# Shaping a minibinder against a YegP family protein

A tryptophan, with its broad, flat ring, is the landmark of this site on a YegP family protein from Actinomycetes. Around it lie strand and loop residues and an arginine on a nearby helix. The binder is a helical miniprotein of 69 residues.

Target sequence: MTWEIIVGYRFSVGNTTGGQPSWWLYAGNNEKVAWAGETFASTSNARRAASAFKSGATSASYEVYLDAGTKWRWRAIRGGNKVASSGESFASRANAQRAADNVRENAGTATLT

Starting binder: SEAEARRRVRDGFLQWATRLSNRVAAAGKGGVTDEEVLAFIRRLKPEFDRMSLSDQRRLVRRLDAALAQ

This is the structural model for those sequences.
């Protein structure tokens, strides 16, 4: 029972493979479930963007759409701007929608350090 | 520029594809599945990409008009 503390969602601020700052959101099983969808000039900017998405996640508009490879993705829009996106594509519209719903419901309580 | 015009028409195609998929999902199990719609879109996309810009614009207009019906 001592390890039944469920690890919640968490943000990570860091660098892409190309060395550019961004942020990611992980579920409790360490699956990457969202990212900024862009890179930032600094880790400070990336952290600020992650904090803003965390605060606004439940009020954002989530769109499920077909990407250029005709695969399903989602993105979060707030004030006309993309503020988060799926890191992966999905085989079905329903899966993309469910993934977006999970992020909407859980990002606001995710840890951000 | 031509690159910008191509991006816009390609975005229009994907928007049409998204709206078609949503229409089929909303109609329920009317004989066409989400997988069948996606397969059709995926067969059409390469043909669309090879078209001239003029033909791409024409096709998107026709697809949008048909979907509005």
């Amino acid at each position: 029972m001592t390890w039944e503390i469920i690890v919640g969602y968490r943000f990570s601020v860091g660098n892409t493979t190309g060395g550019q700052p961004s942020w990611w959101l992980y579920a409790g099983n360490n699956e990457k479930v969202a990212w900024a969808g862009e890179t930032f000039a600094s880790t400070s900017n990336a952290r600020r963007a992650a904090s803003a998405f965390k605060s606004g996640a439940t009020s954002a508009s989530y769109e499920v759409y077909l990407d250029a490879g005709t695969k399903w993705r989602w993105r979060a829009i707030r004030g006309g701007n993309k503020v988060a996106s799926s890191g992966e594509s999905f085989a079905s519209r329903a899966n993309a929608q469910r993934a977006a719903d999970n992020v909407r419901e859980n990002a606001g309580t995710a840890t951000l350090t | 520029s031509e690159a910008e015009a191509r991006r816009r028409v390609r975005d229009g195609f994907l928007q049409w594809a998204t709206r078609l998929s949503n229409r089929v999902a909303a109609a329920g199990k009317g004989g066409v599945t989400d997988e069948e719609v996606l397969a059709f879109i995926r067969r059409l996309k390469p043909e669309f990409d090879r078209m001239s810009l003029s033909d791409q614009r024409r096709l998107v207009r026709r697809l949008d008009a048909a979907l509005a019906q």

All structures and outcomes here are model predictions, and none has been checked by experiment. Each round changes the best design so far and is judged against it.

## 1. What does L14F do?

Leu14, on the binder's first helix, packs against the target's Asp67 and Ala68. With phenylalanine there, predicted binding is greatly reduced, and no reliable complex emerges. The rigid ring may fit this turn of the target less well than leucine does.

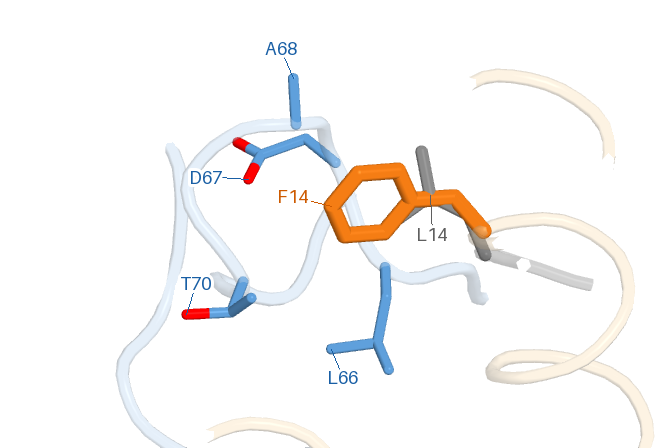
L14F beside the target's Leu66, Asp67, Ala68 and Thr70, with the old side chain gray, the new one orange and target residues blue. Dashes in these pictures mark polar contacts in a single prediction; a bond that most other predictions lack is treated as absent in the text.

## 2. How does S21T/I41Q/R42K/K45R fare?

The binder's Ser21 rests on the target's Trp72. On its second helix, Ile41 grazes the target's Leu66 and Thr70, Arg42 hydrogen-bonds to Thr70, and Lys45 packs against it. The variant is predicted to bind far worse, and its placement is uncertain. Disturbing three neighbours of Thr70 at once may be costly, but no single change can be blamed.

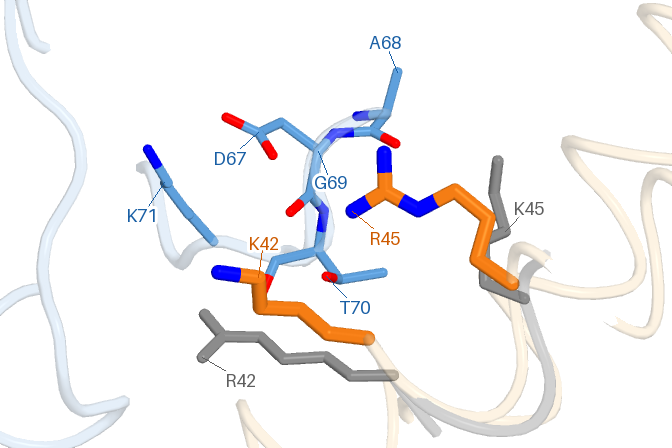
R42K and K45R overlaid on the earlier pose, near target residues Asp67 to Lys71.

## 3. What follows from L14M/A17Q/I41T/R42G?

Besides altering the binder's Leu14 and Arg42, this replaces Ala17 and Ile41, which both brush the target's Leu66. The modelled interface deteriorates sharply, leaving no trustworthy arrangement. Glycine cannot make arginine's side-chain hydrogen bonds and tends to loosen helices, though any of the changes could contribute.

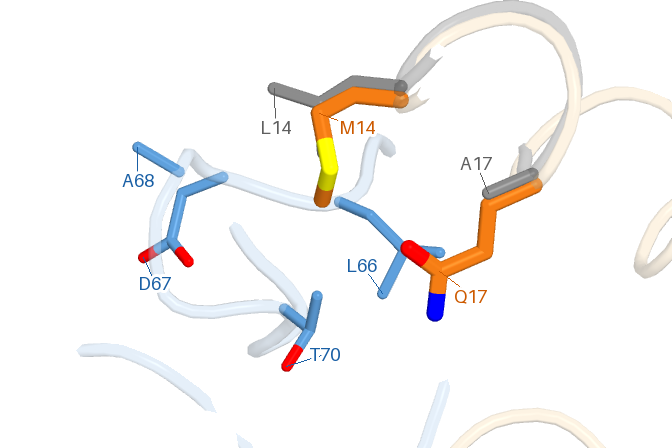
L14M and A17Q overlaid on the earlier pose, near the target's Leu66, Asp67 and Ala68.

## 4. What is the effect of L14I/S21H?

The binder's Leu14 meets the target's Asp67 and Ala68, while Ser21 meets Trp72. The result is a much poorer predicted binder with no dependable position on the target. Isoleucine branches closer to the backbone and histidine is far bulkier than serine, so either might disturb the fit.

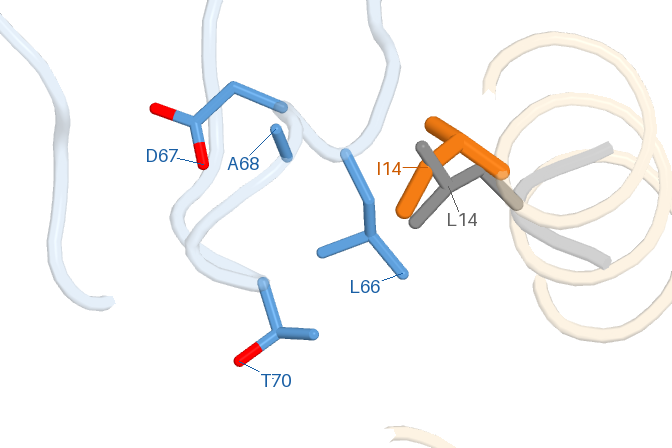
L14I next to the target's Leu66, Asp67, Ala68 and Thr70.

## 5. What happens with L14R/A17L/N22Q/R42A?

The binder's Leu14 and Arg42 change again, along with Ala17 and Asn22, which lightly touch the target's Leu66 and Arg93 respectively. Predicted binding is heavily reduced, and the complex cannot be modelled with confidence. Charge replaces a nonpolar contact and a hydrogen-bond donor disappears, and either could matter.

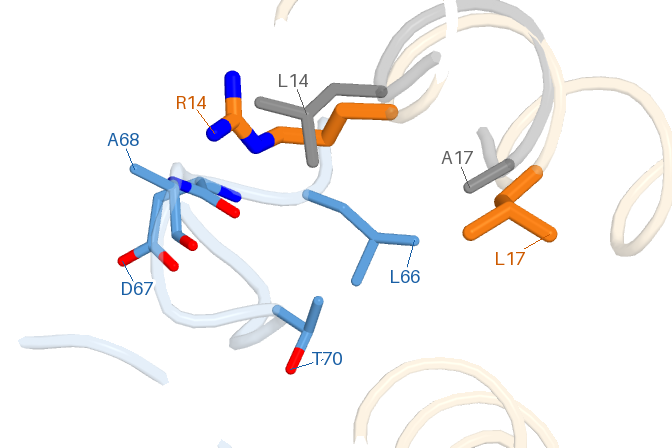
L14R and A17L overlaid on the earlier pose, near the target's Leu66, Asp67 and Ala68.

## 6. Does V24I make a difference?

Val24, on the binder's first helix, has no lasting contact with the target. Predicted binding is improved, and V24I is kept. Isoleucine makes no steady contact either, so the interface offers no explanation; its extra carbon may help the binder's own packing.

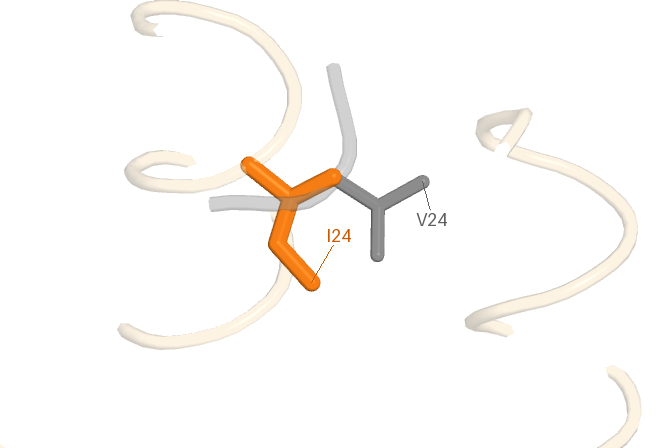
V24I, with no target residue near enough to draw.

## 7. What comes of T18S?

The binder's Thr18 packs on the target's Tyr65 and hydrogen-bonds to the backbone of Leu66. The modelled interface improves, and T18S is carried forward.

Serine preserves both interactions. Elsewhere, the binder's Asn22 gains a hydrogen bond to the backbone of the target's Val64, and Ala25 settles against Arg93, while Leu14 loses Asp67. Dropping a methyl group while keeping the hydroxyl may let the helix sit more comfortably along the strand.

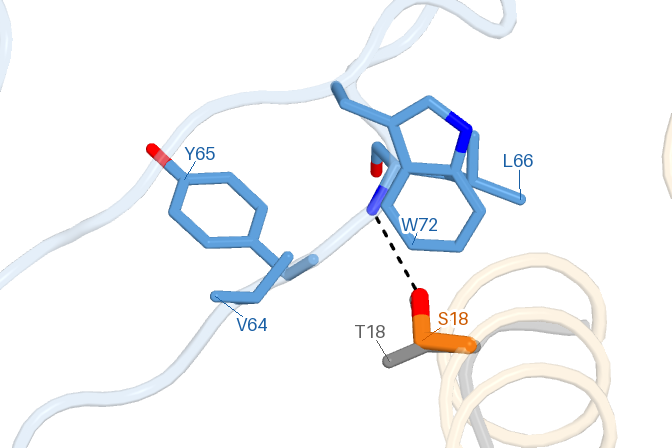
T18S among the target's Val64, Tyr65, Leu66 and Trp72.

## 8. What does F48H/D64T bring?

Phe48 and Asp64 lie on the binder's second and third helices, and neither touches the target steadily. The variant is a better predicted binder, so both changes stay. The new residues also lack steady contacts, although the binder's Leu14 regains the target's Asp67. Any benefit is probably indirect and cannot be assigned to either change.

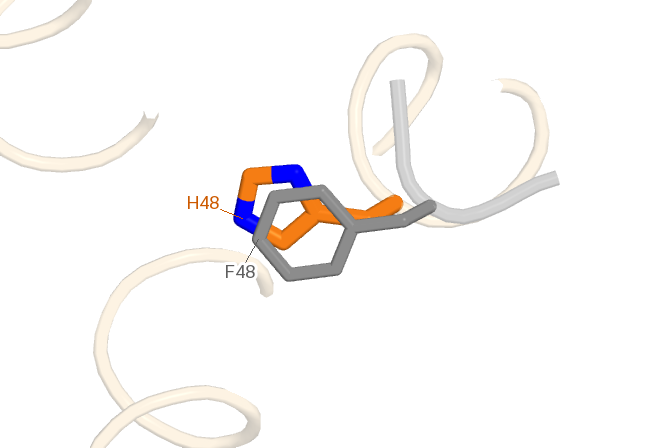
F48H, with no target residue within drawing distance.

## 9. How does S21A/K29G/L38F/E47R turn out?

The binder's Ser21 lies against the target's Trp72, and Leu38, on the second helix, against Leu66. Its Lys29, in a loop, and Glu47 make no steady contact. This design is predicted to bind better, and all four changes are adopted.

Ala21 still packs on Trp72, while Phe38 spans the target's Leu66, Thr70 and Trp72. The binder's Leu14 shifts from Asp67 to Leu66, Ile41 leaves Leu66, and Arg42 loses its hydrogen bond to the Thr70 backbone. The ring's wider coverage plausibly outweighs these losses, but this round does not isolate it.

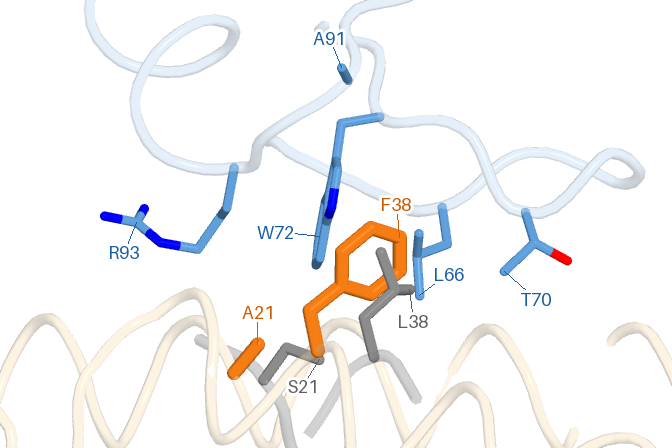
L38F and S21A near the target's Leu66, Thr70, Trp72 and Arg93.

## 10. Where does A21M/R58A lead?

The binder's Ala21 touches the target's Trp72, whereas Arg58, on the third helix, has no stable partner on the target. Predicted binding is reduced, and the pair is set aside. Met21 keeps Trp72 and also reaches the target's Arg93, so an added contact is no guarantee of a gain. Methionine may crowd the site, or losing Arg58 may affect the binder itself.

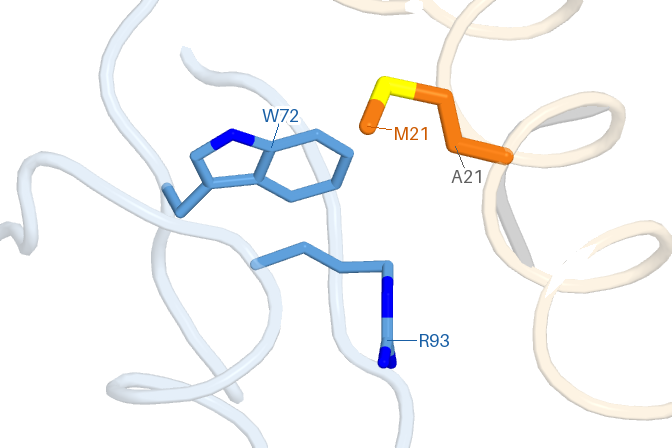
A21M beside the target's Trp72 and Arg93.

## 11. What about L14Y/A21E/F38D/L53K?

The binder's Leu14 now packs on the target's Leu66 and Ala68, Ala21 on Trp72, and Phe38 on Leu66, Thr70 and Trp72; Leu53 makes no steady contact. The modelled interface deteriorates severely, with no credible docking. Two carboxylates facing a largely nonpolar patch are a likely cause, though the other changes may add to it.

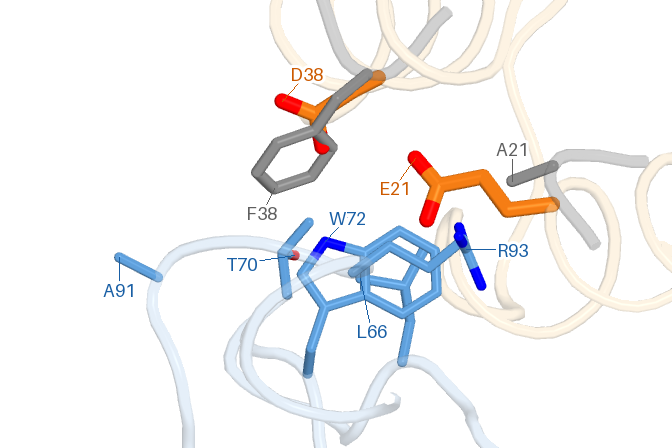
F38D and A21E overlaid on the earlier pose, near the target's Leu66, Thr70 and Trp72.

## 12. What results from L14I/F38L?

The binder's Leu14 and Phe38 share the target's Leu66, with Leu14 also reaching Ala68 and Phe38 reaching Thr70 and Trp72. The variant is a poorer predicted binder. Each replacement packs only on Leu66. The binder's Arg42 gains packing and hydrogen bonds with Thr70, but apparently too little to offset the lost coverage.

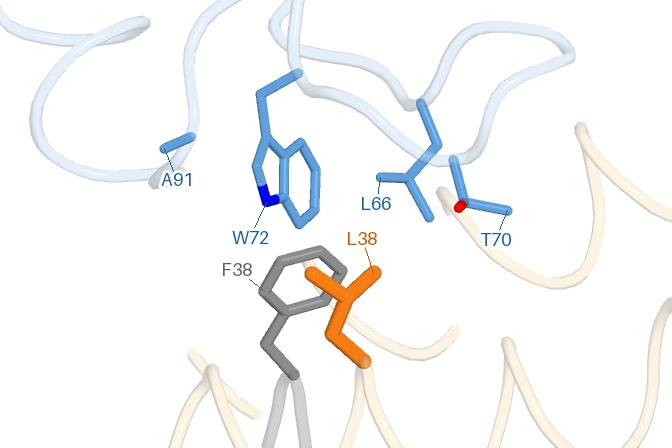
F38L near the target's Leu66, Thr70, Trp72 and Ala91.

## 13. How does L14A/A17V/D34N/K45M perform?

Asp34, on the binder's second helix, packs against the target's Arg93 and forms a salt bridge with it. The binder's Leu14 covers Leu66 and Ala68, while Ala17 and Lys45 skim Leu66 and Thr70 respectively. The design is predicted to bind much worse, and its orientation is unresolved. Neutralising the salt bridge and shortening Leu14 are both plausible causes.

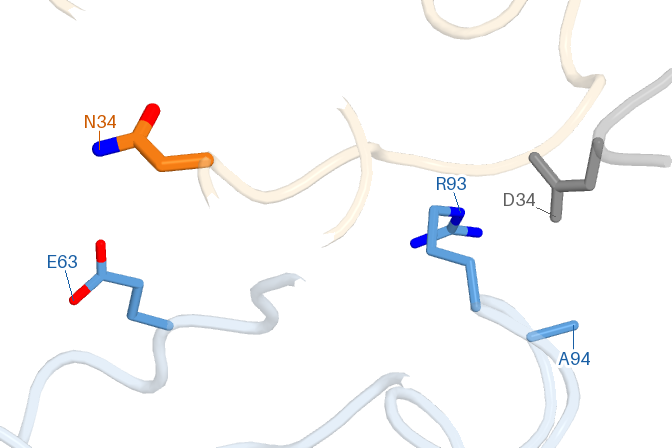
D34N overlaid on the earlier pose, near the target's Glu63, Arg93 and Ala94.

## 14. What does A17R/A25V/E35K/F38Y do?

The binder's Ala17 grazes the target's Leu66, Ala25 packs on Arg93, and Phe38 covers the patch around Trp72; Glu35 has no steady contact. Predicted binding is strongly reduced, and no convincing complex forms. Larger residues may not fit where the alanines sit, and tyrosine's hydroxyl may lack a partner, but these effects cannot be separated.

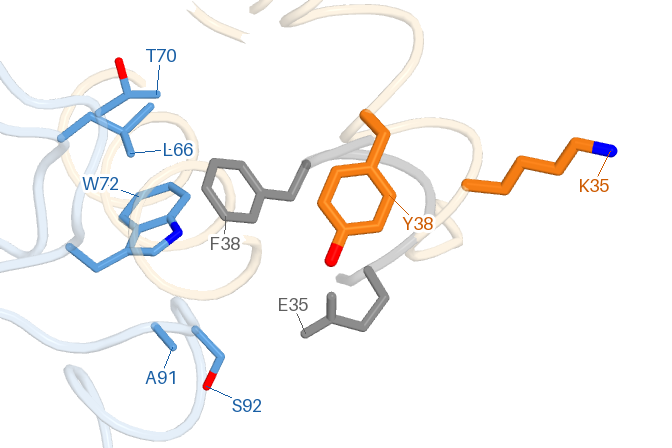
F38Y and E35K overlaid on the earlier pose, near the target's Leu66, Thr70, Trp72 and Ala91.

## 15. What is the outcome of F38I?

Only the binder's Phe38 changes, the ring that touches the target's Leu66, Thr70 and Trp72. The variant is a far poorer predicted binder.

Ile38 reaches only Leu66. The binder's Leu14 slips from Leu66 to Asp67 and Asp34 stops packing on Arg93, although Arg42 gains hydrogen bonds to Thr70. This single change suggests that the ring both fills the patch and positions its neighbours. Isoleucine's poorer fit to helices may explain why the drop exceeds that seen with leucine in round 12.

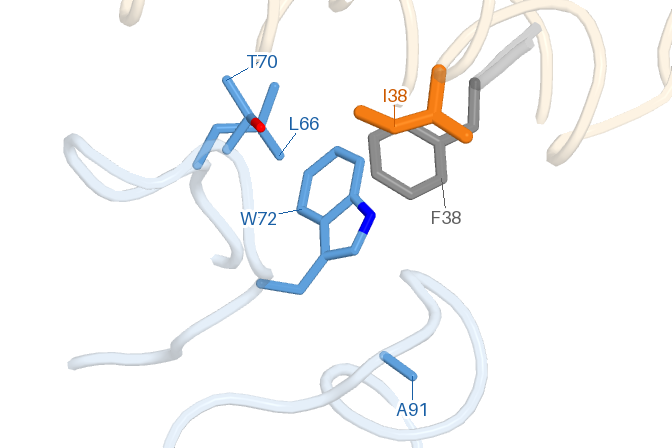
F38I near the target's Leu66, Thr70, Trp72 and Ala91.

## 16. What happens under L14W/N22H/D34G/F38Y?

All four binder positions meet the target: Leu14 at Leu66 and Ala68, Asn22 at the Val64 backbone, Asp34 at Arg93, and Phe38 at Leu66, Thr70 and Trp72. The modelled interface deteriorates drastically, and the binder cannot be placed reliably. Added bulk and the missing salt bridge could each contribute.

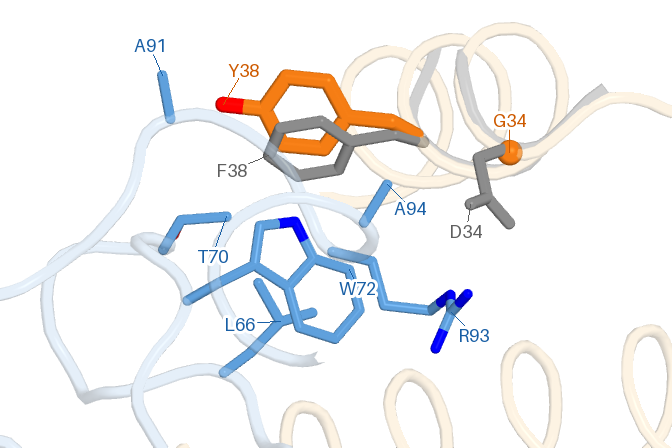
F38Y and D34G overlaid on the earlier pose, near the target's Leu66, Trp72 and Arg93.

## 17. What does D34G do alone?

This removes the binder's Asp34 side chain, which packs and pairs with the target's Arg93. Predicted binding is greatly reduced, with no well-defined complex. The salt bridge probably anchors this end of the interface, though glycine may also weaken the helix.

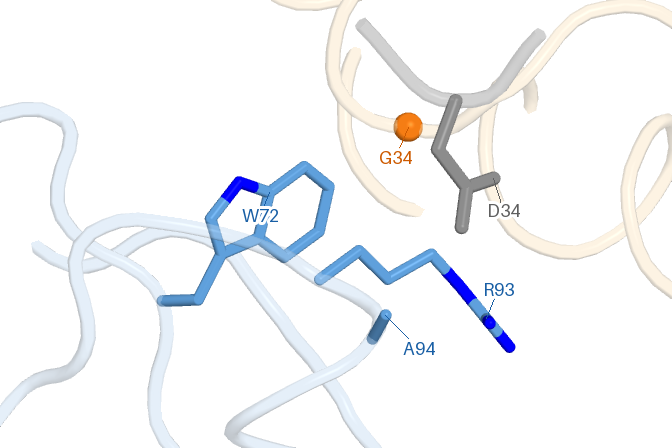
D34G near the target's Trp72, Arg93 and Ala94.

## What does this target want from a binder?

The best design comes from round 9 and carries T18S/S21A/V24I/K29G/L38F/E47R/F48H/D64T. It is predicted to bind far better than the starting design, and its interface is modelled with confidence.

Final binder: SEAEARRRVRDGFLQWASRLANRIAAAGGGGVTDEEVFAFIRRLKPRHDRMSLSDQRRLVRRLTAALAQ

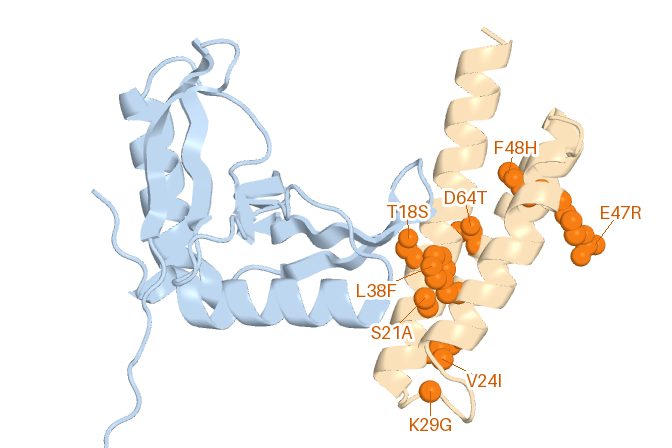
The final complex, with the target pale blue, the binder pale orange and side chains that differ from the start as orange spheres.

On the binder's second helix, the predictions favor phenylalanine at 38, covering the target's Leu66, Thr70 and Trp72, and aspartate at 34, paired with Arg93. Single changes support both choices.

On the first helix, they favor leucine at 14 against the target's Leu66 and Ala68, and serine over threonine at 18, beside Tyr65 and hydrogen-bonded to the Leu66 backbone. Asn22 adds a bond to the target's Val64 backbone, while alanines at 21 and 25 meet Trp72 and Arg93. Away from the interface, isoleucine is preferred to valine at 24.

The predictions argue against phenylalanine at 14, glycine at 34, and giving up the ring at 38, even in exchange for hydrogen bonds to the target's Thr70. Larger or charged residues at 17 and 21, and larger ones at 25, also look unfavorable, though they appear only alongside other changes.